# Reading a designed interface, one mutation at a time

A tryptophan on a surface loop of the target, with an arginine just before it in the chain, was the most distinctive feature of this binding site. Its broad ring could receive an aromatic side chain, while the arginine offered a positive charge. Around them lay a helix that was mostly greasy but carried a few polar side chains.

The target was a putative restriction endonuclease domain-containing protein from Pirellulales, and the binder was a minibinder of 67 residues. Every structure and every verdict on binding below was computed; none was measured in an experiment.

Target sequence: MITASHLLTAEELFRMSEEETRWCELIEGEILLISPPGFAHAIVSQRVSLLLLEFVDHQQIGQVVIAKAGFLVGRDPDTVMAPDGAFVRQERIDAIGLTSAYFPEAPAMVFEVISPTDRFSEVGRKMRRWLKGGVELAWVIDPTARTITVYQALDNIHVLTDKDSLTGGSVLPGFECRVADLFAGL

Starting binder sequence: GFSPEFLKIMKRFEEIMMKEDPEGAAEKLVKLFRDAGVESVTMEKLKDLDPFELAVKFVEYYRYLKQ

Backbone model:
């Protein structure tokens, strides 16, 4: 008797229980487990999410997506990534429609809040996957270093510190906040 | 921008999250959300959530808390 091992599809992952998949991603057909975040990560993620929601709700340009919602960014084998938060343009939501499944393409923007245990090389690989998948703007937010690394392309990367303002570029035109405010009291 | 009242609620949420054990945090968060007008929140909904999930709940309740 031959039992085939196979890479998982996005559809197979989606049918698994939420308890089995709450803290995982699918990377080229293989499950990658991720750790639940700590308090600083949670607070910074909340602050960023609320600032984005306040901006987007006034602008009617798209939707902010939280709760590690899944985005299908690669096929055959499948890759489903779950960012801390994302922005999806309204025209893409209108074209695709509401779905209970994973969103079938990359969002326009993602943010990831990292912890002291995240390795630089792993973060870099994750950003490459996002950008190759079609993300136009990515923020890597480091509460320990009190920095934000902004990716607009693999060859267009800038680091912001407490003295800087975070902007949304062409993806979130007019969005701005002080980096220091995201880390205040932490 | 955020109103002074909403900023006060955000600050209280963060204080609860940083200073309480998990059960005490859930109890205080239920009260915080209900006092702000979120009638649907219960201990059963919050008691087993981790810090990220609790922060997600705060963001999900944004509309009610902002009022």
């Amino acid at each position: 008797m031959i039992t085939a091992s196979h890479l998982l599809t996005a559809e197979e992952l989606f049918r698994m229980s939420e308890e089995e998949t709450r803290w995982c991603e699918l990377i080229e057909g293989e499950i990658l487990l991720i750790s639940p975040p700590g308090f600083a990560h949670a607070i910074v993620s909340q602050r960023v999410s609320l600032l984005l929601l306040e901006f987007v709700d006034h602008q009617q340009i798209g939707q902010v997506v939280i709760a590690k919602a899944g985005f299908l960014v690669g096929r055959d084998p499948d890759t489903v990534m779950a960012p801390d938060g994302a922005f999806v343009r309204q025209e893409r939501i209108d074209a695709i429609g509401l779905t209970s499944a994973y969103f079938p393409e990359a969002p326009a923007m993602v943010f990831e809040v990292i912890s002291p245990t995240d390795r630089f090389s792993e973060v870099g690989r994750k950003m490459r996957r996002w950008l190759k998948g079609g993300v136009e703007l990515a923020w890597v937010i480091d509460p320990t270093a009190r920095t934000i690394t902004v990716y607009q392309a693999l060859d267009n990367i800038h680091v912001l510190t407490d003295k800087d303002s975070l902007t949304g570029g062409s993806v979130l035109p007019g969005f701005e906040c002080r980096v220091a405010d995201l880390f205040a009291g932490l | 921008g955020f109103s002074p009242e909403f900023l006060k609620i955000m600050k209280r949420f963060e204080e609860i999250m940083m200073k309480e054990d998990p059960e005490g945090a859930a109890e205080k968060l239920v009260k915080l959300f209900r006092d702000a007008g979120v009638e649907s929140v219960t201990m059963e909904k919050l008691k087993d959530l981790d810090p990220f999930e609790l922060a997600v709940k705060f963001v999900e309740y944004y509309r009610y808390l902002k009022q």

In the starting model, two binder helices did most of the work. On helix 4, Phe52 lay against target Trp23 and Pro37, Glu53 formed a salt bridge with target Arg22, and Phe58 and Val59 covered target Gln46 and Leu50. Helix 1 added Met10, Phe13 and Glu14 along the same target helix. Each variant below was compared with the parent sequence, meaning the best design up to that point.

## Helix 4 over Phe39 and Leu50

It was through P51Q/F58E that the binder was first modified, and its predicted affinity for the target fell sharply. The parent sequence was kept. Pro51, at the start of helix 4, had rested on target Phe39, and Phe58, further along, had covered target Gln46 and Leu50. The model could not place either new side chain reliably. A likely reason is that glutamate put a charge where a greasy ring had met Leu50, but the two mutations were not separated.

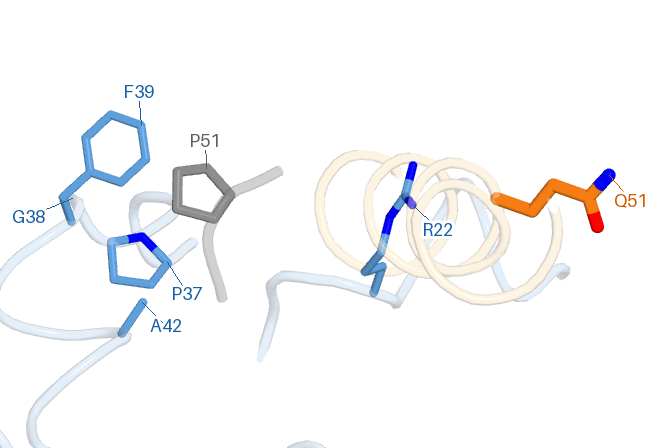
Close-up of P51Q laid onto the earlier design's pose, with the old side chain gray, the new one orange and target residues including Arg22, Pro37 and Phe39 blue. In every panel, a dashed line is a polar contact in that particular model; the text counts only contacts that most of the models share.

P51S/F58H, at the same two positions of the binder, strongly disfavored binding to the target in the prediction, so the parent sequence again stood. The contacts at stake were those with target Phe39, Gln46 and Leu50, and once more neither replacement settled into a dependable position. Histidine is aromatic but more polar than phenylalanine, which may suit Leu50 poorly. The share owed to P51S is unknown.

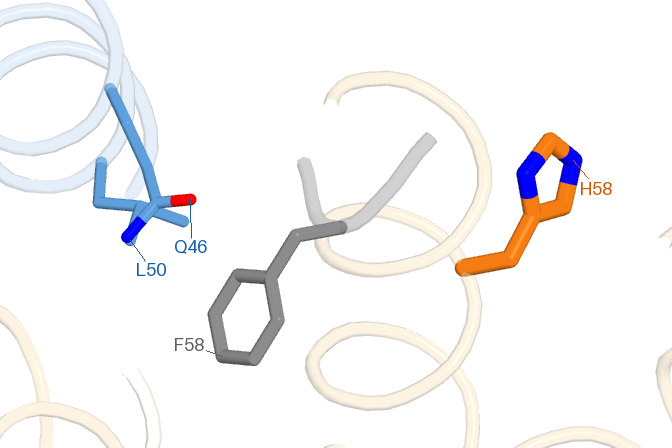
Close-up of F58H laid onto the earlier design's pose, with target Gln46 and Leu50.

## Helix 1 along Gln46 and Leu50

According to the prediction, M10Q/F13Q made the binder better at holding the target, and this double variant became the parent sequence. Met10 had touched only target Leu50; Gln10 kept that contact and added a hydrogen bond to the backbone of target Arg47. Phe13 had lain against target Gln46, and Gln13 hydrogen-bonded to it instead. Glutamine can form such bonds where methionine and phenylalanine side chains cannot, a plausible source of the gain, though the pair was tested only together.

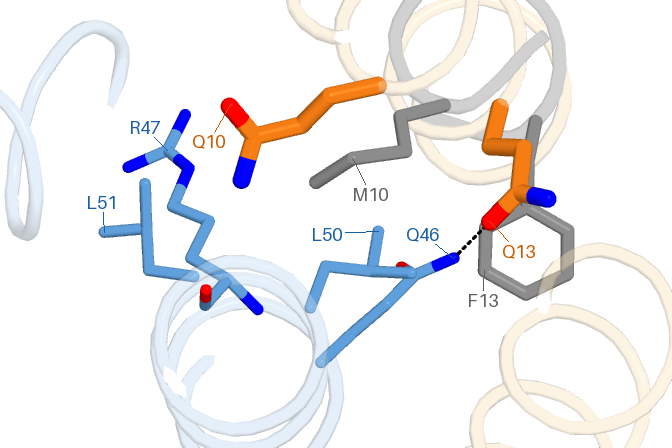
Close-up of M10Q/F13Q, with the old binder laid onto the new pose, near target Gln46, Arg47, Leu50 and Leu51.

## The 38–40 loop and the Trp23 surface

Following V38L/S40T, the target was expected to be bound about as well as by the parent sequence, which was retained. Both positions lie in a binder loop that had no lasting contact with the target, before or after. Small changes in size there probably had nothing on the target to act upon.

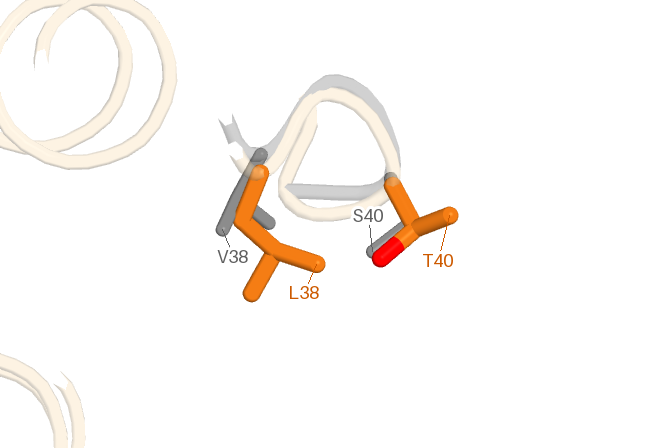
Close-up of V38L/S40T, where no target residue is close enough to be drawn.

In the presence of F52Y, predicted binding to the target appeared enhanced, and the variant became the parent sequence. Phe52, on helix 4, had lain against target Trp23, Pro37, His41, Ser45 and Lys68. Tyr52 kept Trp23, Pro37 and Lys68, exchanged His41 and Ser45 for Ala42, and gained a hydrogen bond to target Asp84. Because this mutation was made alone, the gain belongs to it. The likely reason is that tyrosine keeps the aromatic ring and adds a hydroxyl able to bond with Asp84.

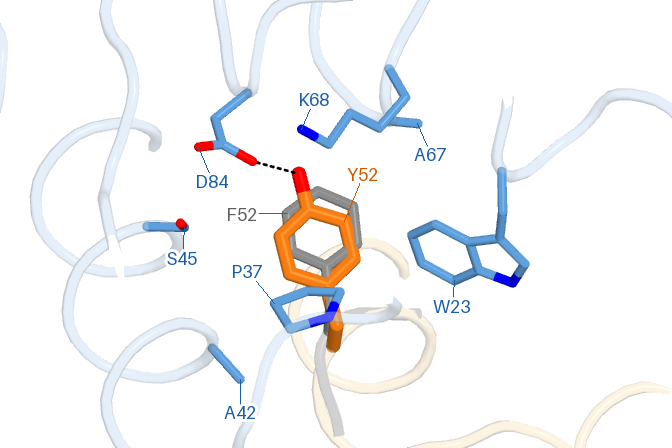
Close-up of F52Y, with target residues including Trp23, Pro37, Lys68 and Asp84.

## The chain start and the Arg22 contact

The predicted outcome of F2R/M17H for engagement of the target was a large loss, and the parent sequence was unchanged. Phe2, near the start of the binder, had nestled among target Leu51, Glu54, Phe55 and Phe175, while Met17 on helix 1 had touched target Ile43. Neither replacement could be placed with confidence. Both are more polar than what they replaced, a probable mismatch with these largely greasy surroundings, but their effects cannot be told apart.

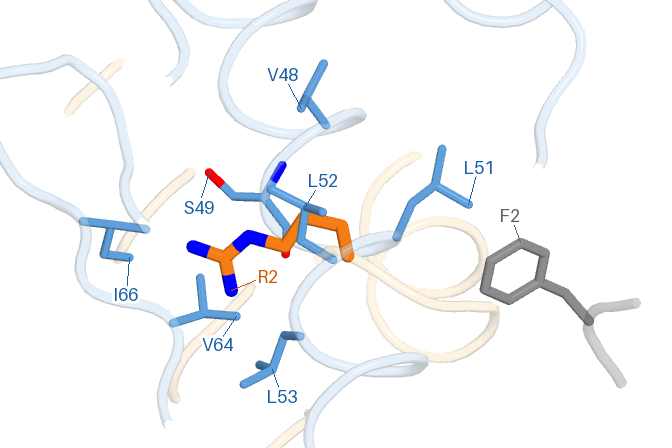
Close-up of F2R laid onto the earlier design's pose, with target residues including Leu51, Leu52 and Ile66.

It was through Y52I/E53K that the binder was modified next, and its predicted affinity for the target dropped steeply. The parent sequence was not replaced. Tyr52 had held target Trp23 and hydrogen-bonded to target Asp84; Glu53, its neighbor on helix 4, had paired its negative charge with target Arg22. The model gave no reliable position to either new residue. Lysine would have set positive against positive at Arg22, one likely contributor, while isoleucine gave up both ring and hydroxyl.

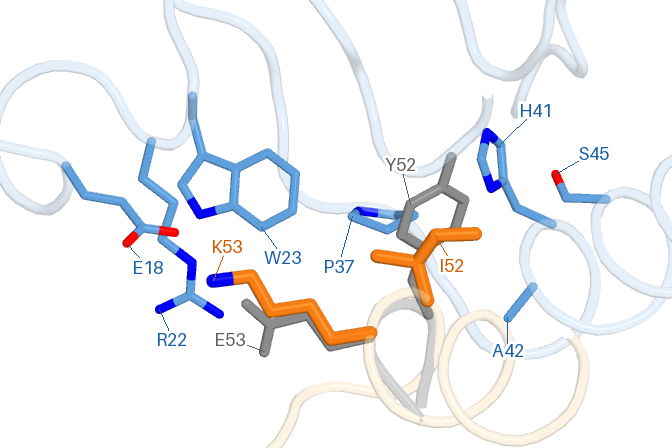
Close-up of Y52I/E53K, with target residues including Arg22, Trp23 and Pro37.

## The turn into helix 4

Q13F/D50Y, one mutation on helix 1 and one in the loop before helix 4, favored binding to the target in the prediction, and the pair entered the parent sequence. Phe13, restored, lay against target Gln46 in place of glutamine's hydrogen bond. Asp50 had only grazed target Trp23 and Pro36; Tyr50 covered both and reached Arg22. The larger aromatic surface at position 50 may have helped, but neither mutation was isolated here.

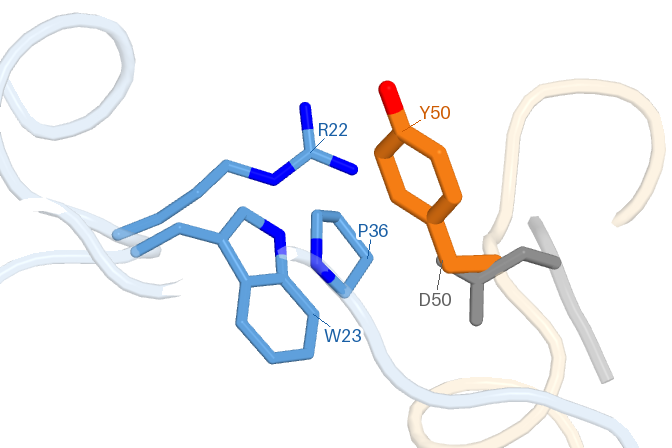
Close-up of D50Y, with target Arg22, Trp23 and Pro36.

According to the prediction, G1L/P51M made the binder much worse at holding the target, and the parent sequence remained. Gly1 had used its backbone to hydrogen-bond with target Glu54, and Pro51 had sat against target Gly38 and Phe39. Leu1 found no stable partner, Met51 made only a glancing contact with target Ile66, and the whole binder shifted. With so much moving at once, the contacts cannot show which mutation was responsible.

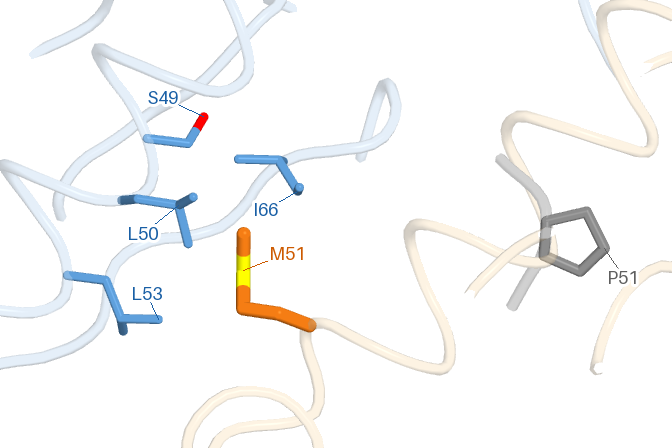
Close-up of P51M, with the old binder laid onto the new pose, near target Ser49, Leu50, Leu53 and Ile66.

Following E20D/Y50K, the target was expected to be bound worse than by the parent sequence, which therefore stayed. Both positions are in binder loops. Glu20 had rested on target Phe39, and the shorter Asp20 scarcely reached it. Tyr50 had covered target Arg22, Trp23 and Pro36; Lys50 lost Trp23 and only skimmed the other two. Placing a positive lysine near Arg22 is a plausible problem, though E20D may have contributed.

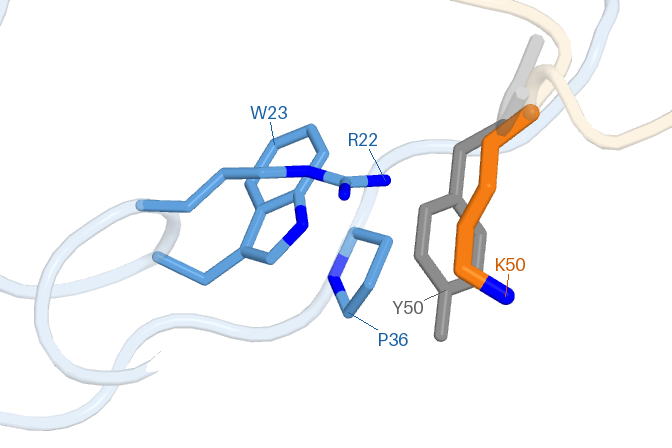
Close-up of Y50K, with target Arg22, Trp23 and Pro36.

## The Gln46 and Ile66 surfaces

In the presence of Q10M, predicted binding to the target appeared diminished, and the parent sequence was kept. Gln10, on helix 1, had by then been hydrogen-bonded to target Gln46; Met10 touched target Leu50 instead. Binder Glu14 and Ala55 also lost contacts with Gln46. Methionine's side chain cannot replace glutamine's hydrogen bond, which probably explains at least part of the loss.

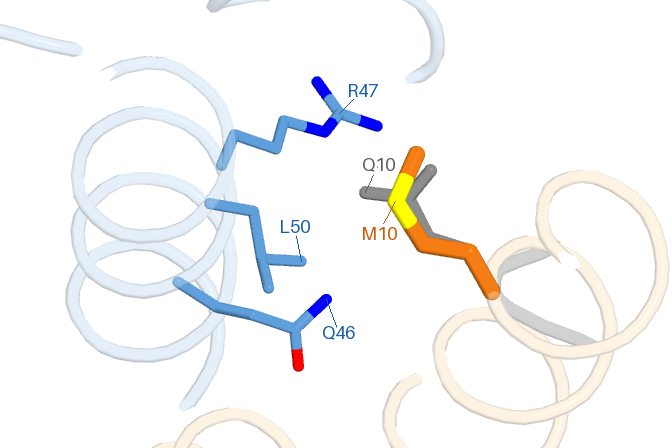
Close-up of Q10M, with target Gln46, Arg47 and Leu50.

The predicted outcome of V56T for engagement of the target was a loss, so the parent sequence stood. Val56, on helix 4, had touched target Ile66 and Ala67, and Thr56 kept only Ala67. Nearby, binder Tyr52 lost its hydrogen bond to the backbone of Ala67. Threonine is close to valine in size but more polar, a likely disadvantage beside Ile66.

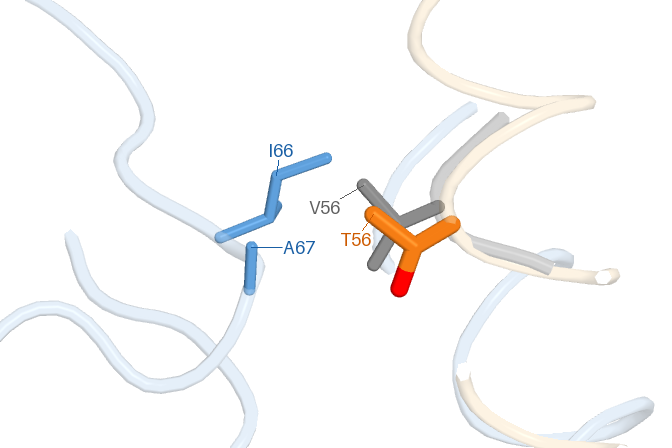
Close-up of V56T, with target Ile66 and Ala67.

It was through F13M/F58V that the binder was changed next, and its predicted affinity for the target fell by a large margin. The parent sequence was unaltered. Phe13 had lain on target Gln46, but Met13 made no lasting contact. Phe58 had covered target Leu50, while Val58 met Gln46 instead. Binder Arg63 gained contacts with target Leu53 and the backbone of Val64, without rescuing the result. Loss of two aromatic rings may be the reason, with their shares unresolved.

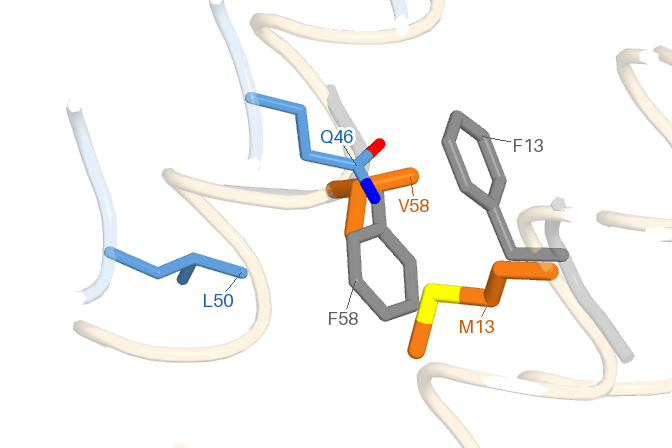
Close-up of F13M/F58V, with target Gln46 and Leu50.

## The Arg22 loop and the Ile43 face

Y50Q, made alone in the loop before helix 4, had a roughly neutral influence on predicted binding to the target, and the parent sequence was retained. Gln50 kept the contacts with target Trp23 and Pro36 and lost only the one with Arg22. An uncharged, polar side chain apparently served here about as well as an aromatic one.

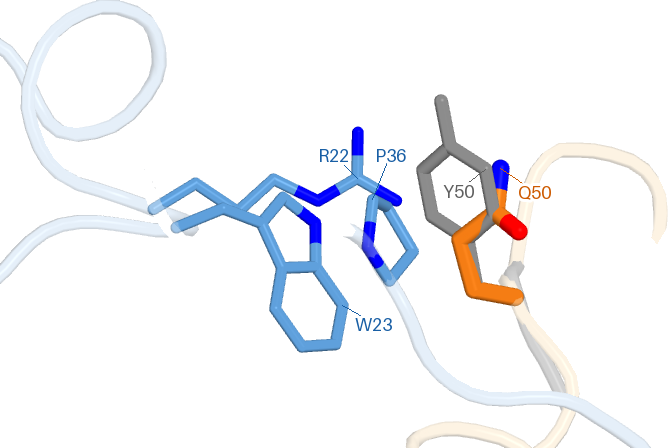
Close-up of Y50Q, with target Arg22, Trp23 and Pro36.

According to the prediction, E14I/P22T made the binder far worse at holding the target, and the parent sequence was not displaced. Glu14, on helix 1, had touched target Ile43, hydrogen-bonded to Gln46 and formed a salt bridge with Arg47; Ile14 kept only Ile43. Pro22, on helix 2, had rested on target Phe39, and Thr22 had no stable contact. Losing the charge pair or the Phe39 contact could each be to blame, and this variant cannot decide between them.

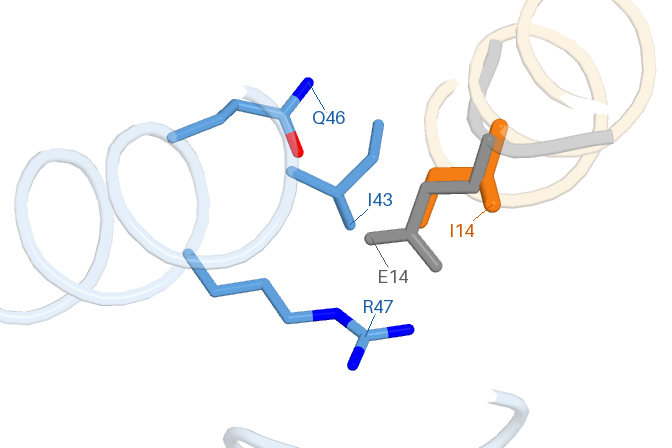
Close-up of E14I, with target Ile43, Gln46 and Arg47.

Following F6M, the target was expected to be bound about as well as by the parent sequence, which stayed in place. Phe6, on helix 1, had touched target Leu50, and Met6 had no steady contact. Binder Arg63 gained target Leu53, while Ala55 and Val59 each lost a contact. The ring at position 6 seems to have contributed little that the rest of the interface could not cover.

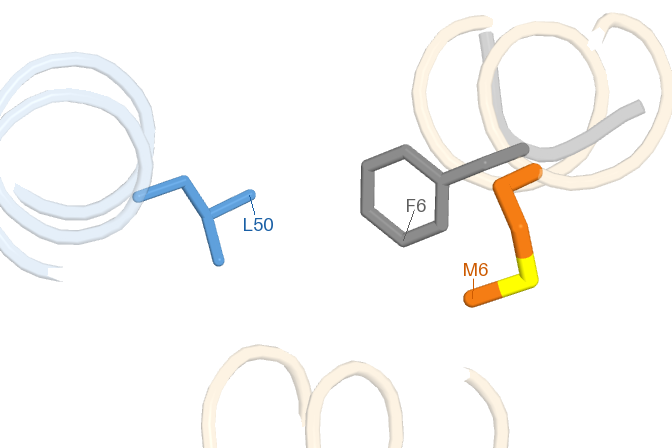
Close-up of F6M, with target Leu50.

In the presence of E14V, predicted binding to the target appeared enhanced, and the variant became the parent sequence. Val14 kept the contact with target Ile43 but gave up Glu14's hydrogen bond to Gln46 and salt bridge with Arg47. Binder Met18 gained target Gly185 and Leu186, and Gln10 exchanged its bond to Gln46 for contact with Leu50. An uncharged, greasy side chain probably suits Ile43. Since Ile14 shares that character, the earlier loss may have come from P22T, but that remains untested.

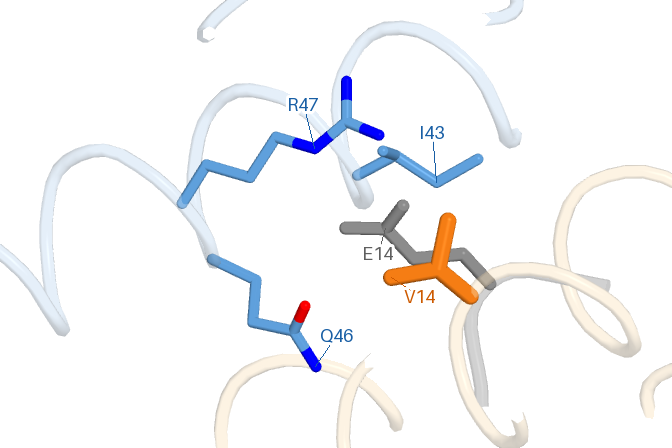
Close-up of E14V, with target Ile43, Gln46 and Arg47.

## The finished complex

The E14V variant was the best design overall, predicted to bind far better than the starting one. It differed from the start by M10Q, E14V, D50Y and F52Y; position 13 had returned to phenylalanine.

Final binder sequence: GFSPEFLKIQKRFVEIMMKEDPEGAAEKLVKLFRDAGVESVTMEKLKDLYPYELAVKFVEYYRYLKQ

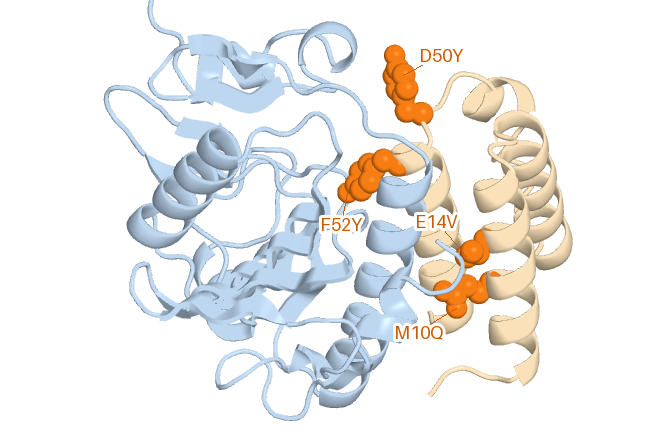
The whole final complex, with the target pale blue, the binder pale orange and the side chains that differ from the start shown as orange spheres.

## What this target wants from a binder

The predictions most clearly favored a tyrosine at position 52, where an aromatic ring met target Trp23 and a hydroxyl could engage polar partners. Beside it, they favored keeping Glu53 opposite target Arg22; a lysine there was part of a large loss, though never tested alone.

Along the target helix, they favored a greasy, uncharged residue at position 56, near Ile66, and valine at 14, near Ile43. They also favored phenylalanine at 58, near Leu50, and proline at 51, near Phe39. Every replacement at those last two positions accompanied a large loss, but always with a second mutation. The same caution applies to keeping Phe2, Met17 and Pro22.

Glutamine was favored over methionine at position 10. Position 13 accepted phenylalanine or glutamine within improving pairs, while methionine there appeared only in a losing one. Position 50 worked with tyrosine or glutamine, whereas lysine, near Arg22, was best avoided. Position 6 tolerated methionine, and the 38–40 loop tolerated small changes.

The broader lesson is that a lost contact is not always a lost design: E14V gave up a salt bridge and was still predicted to bind better. Matching the character of the surface mattered more there than counting bonds.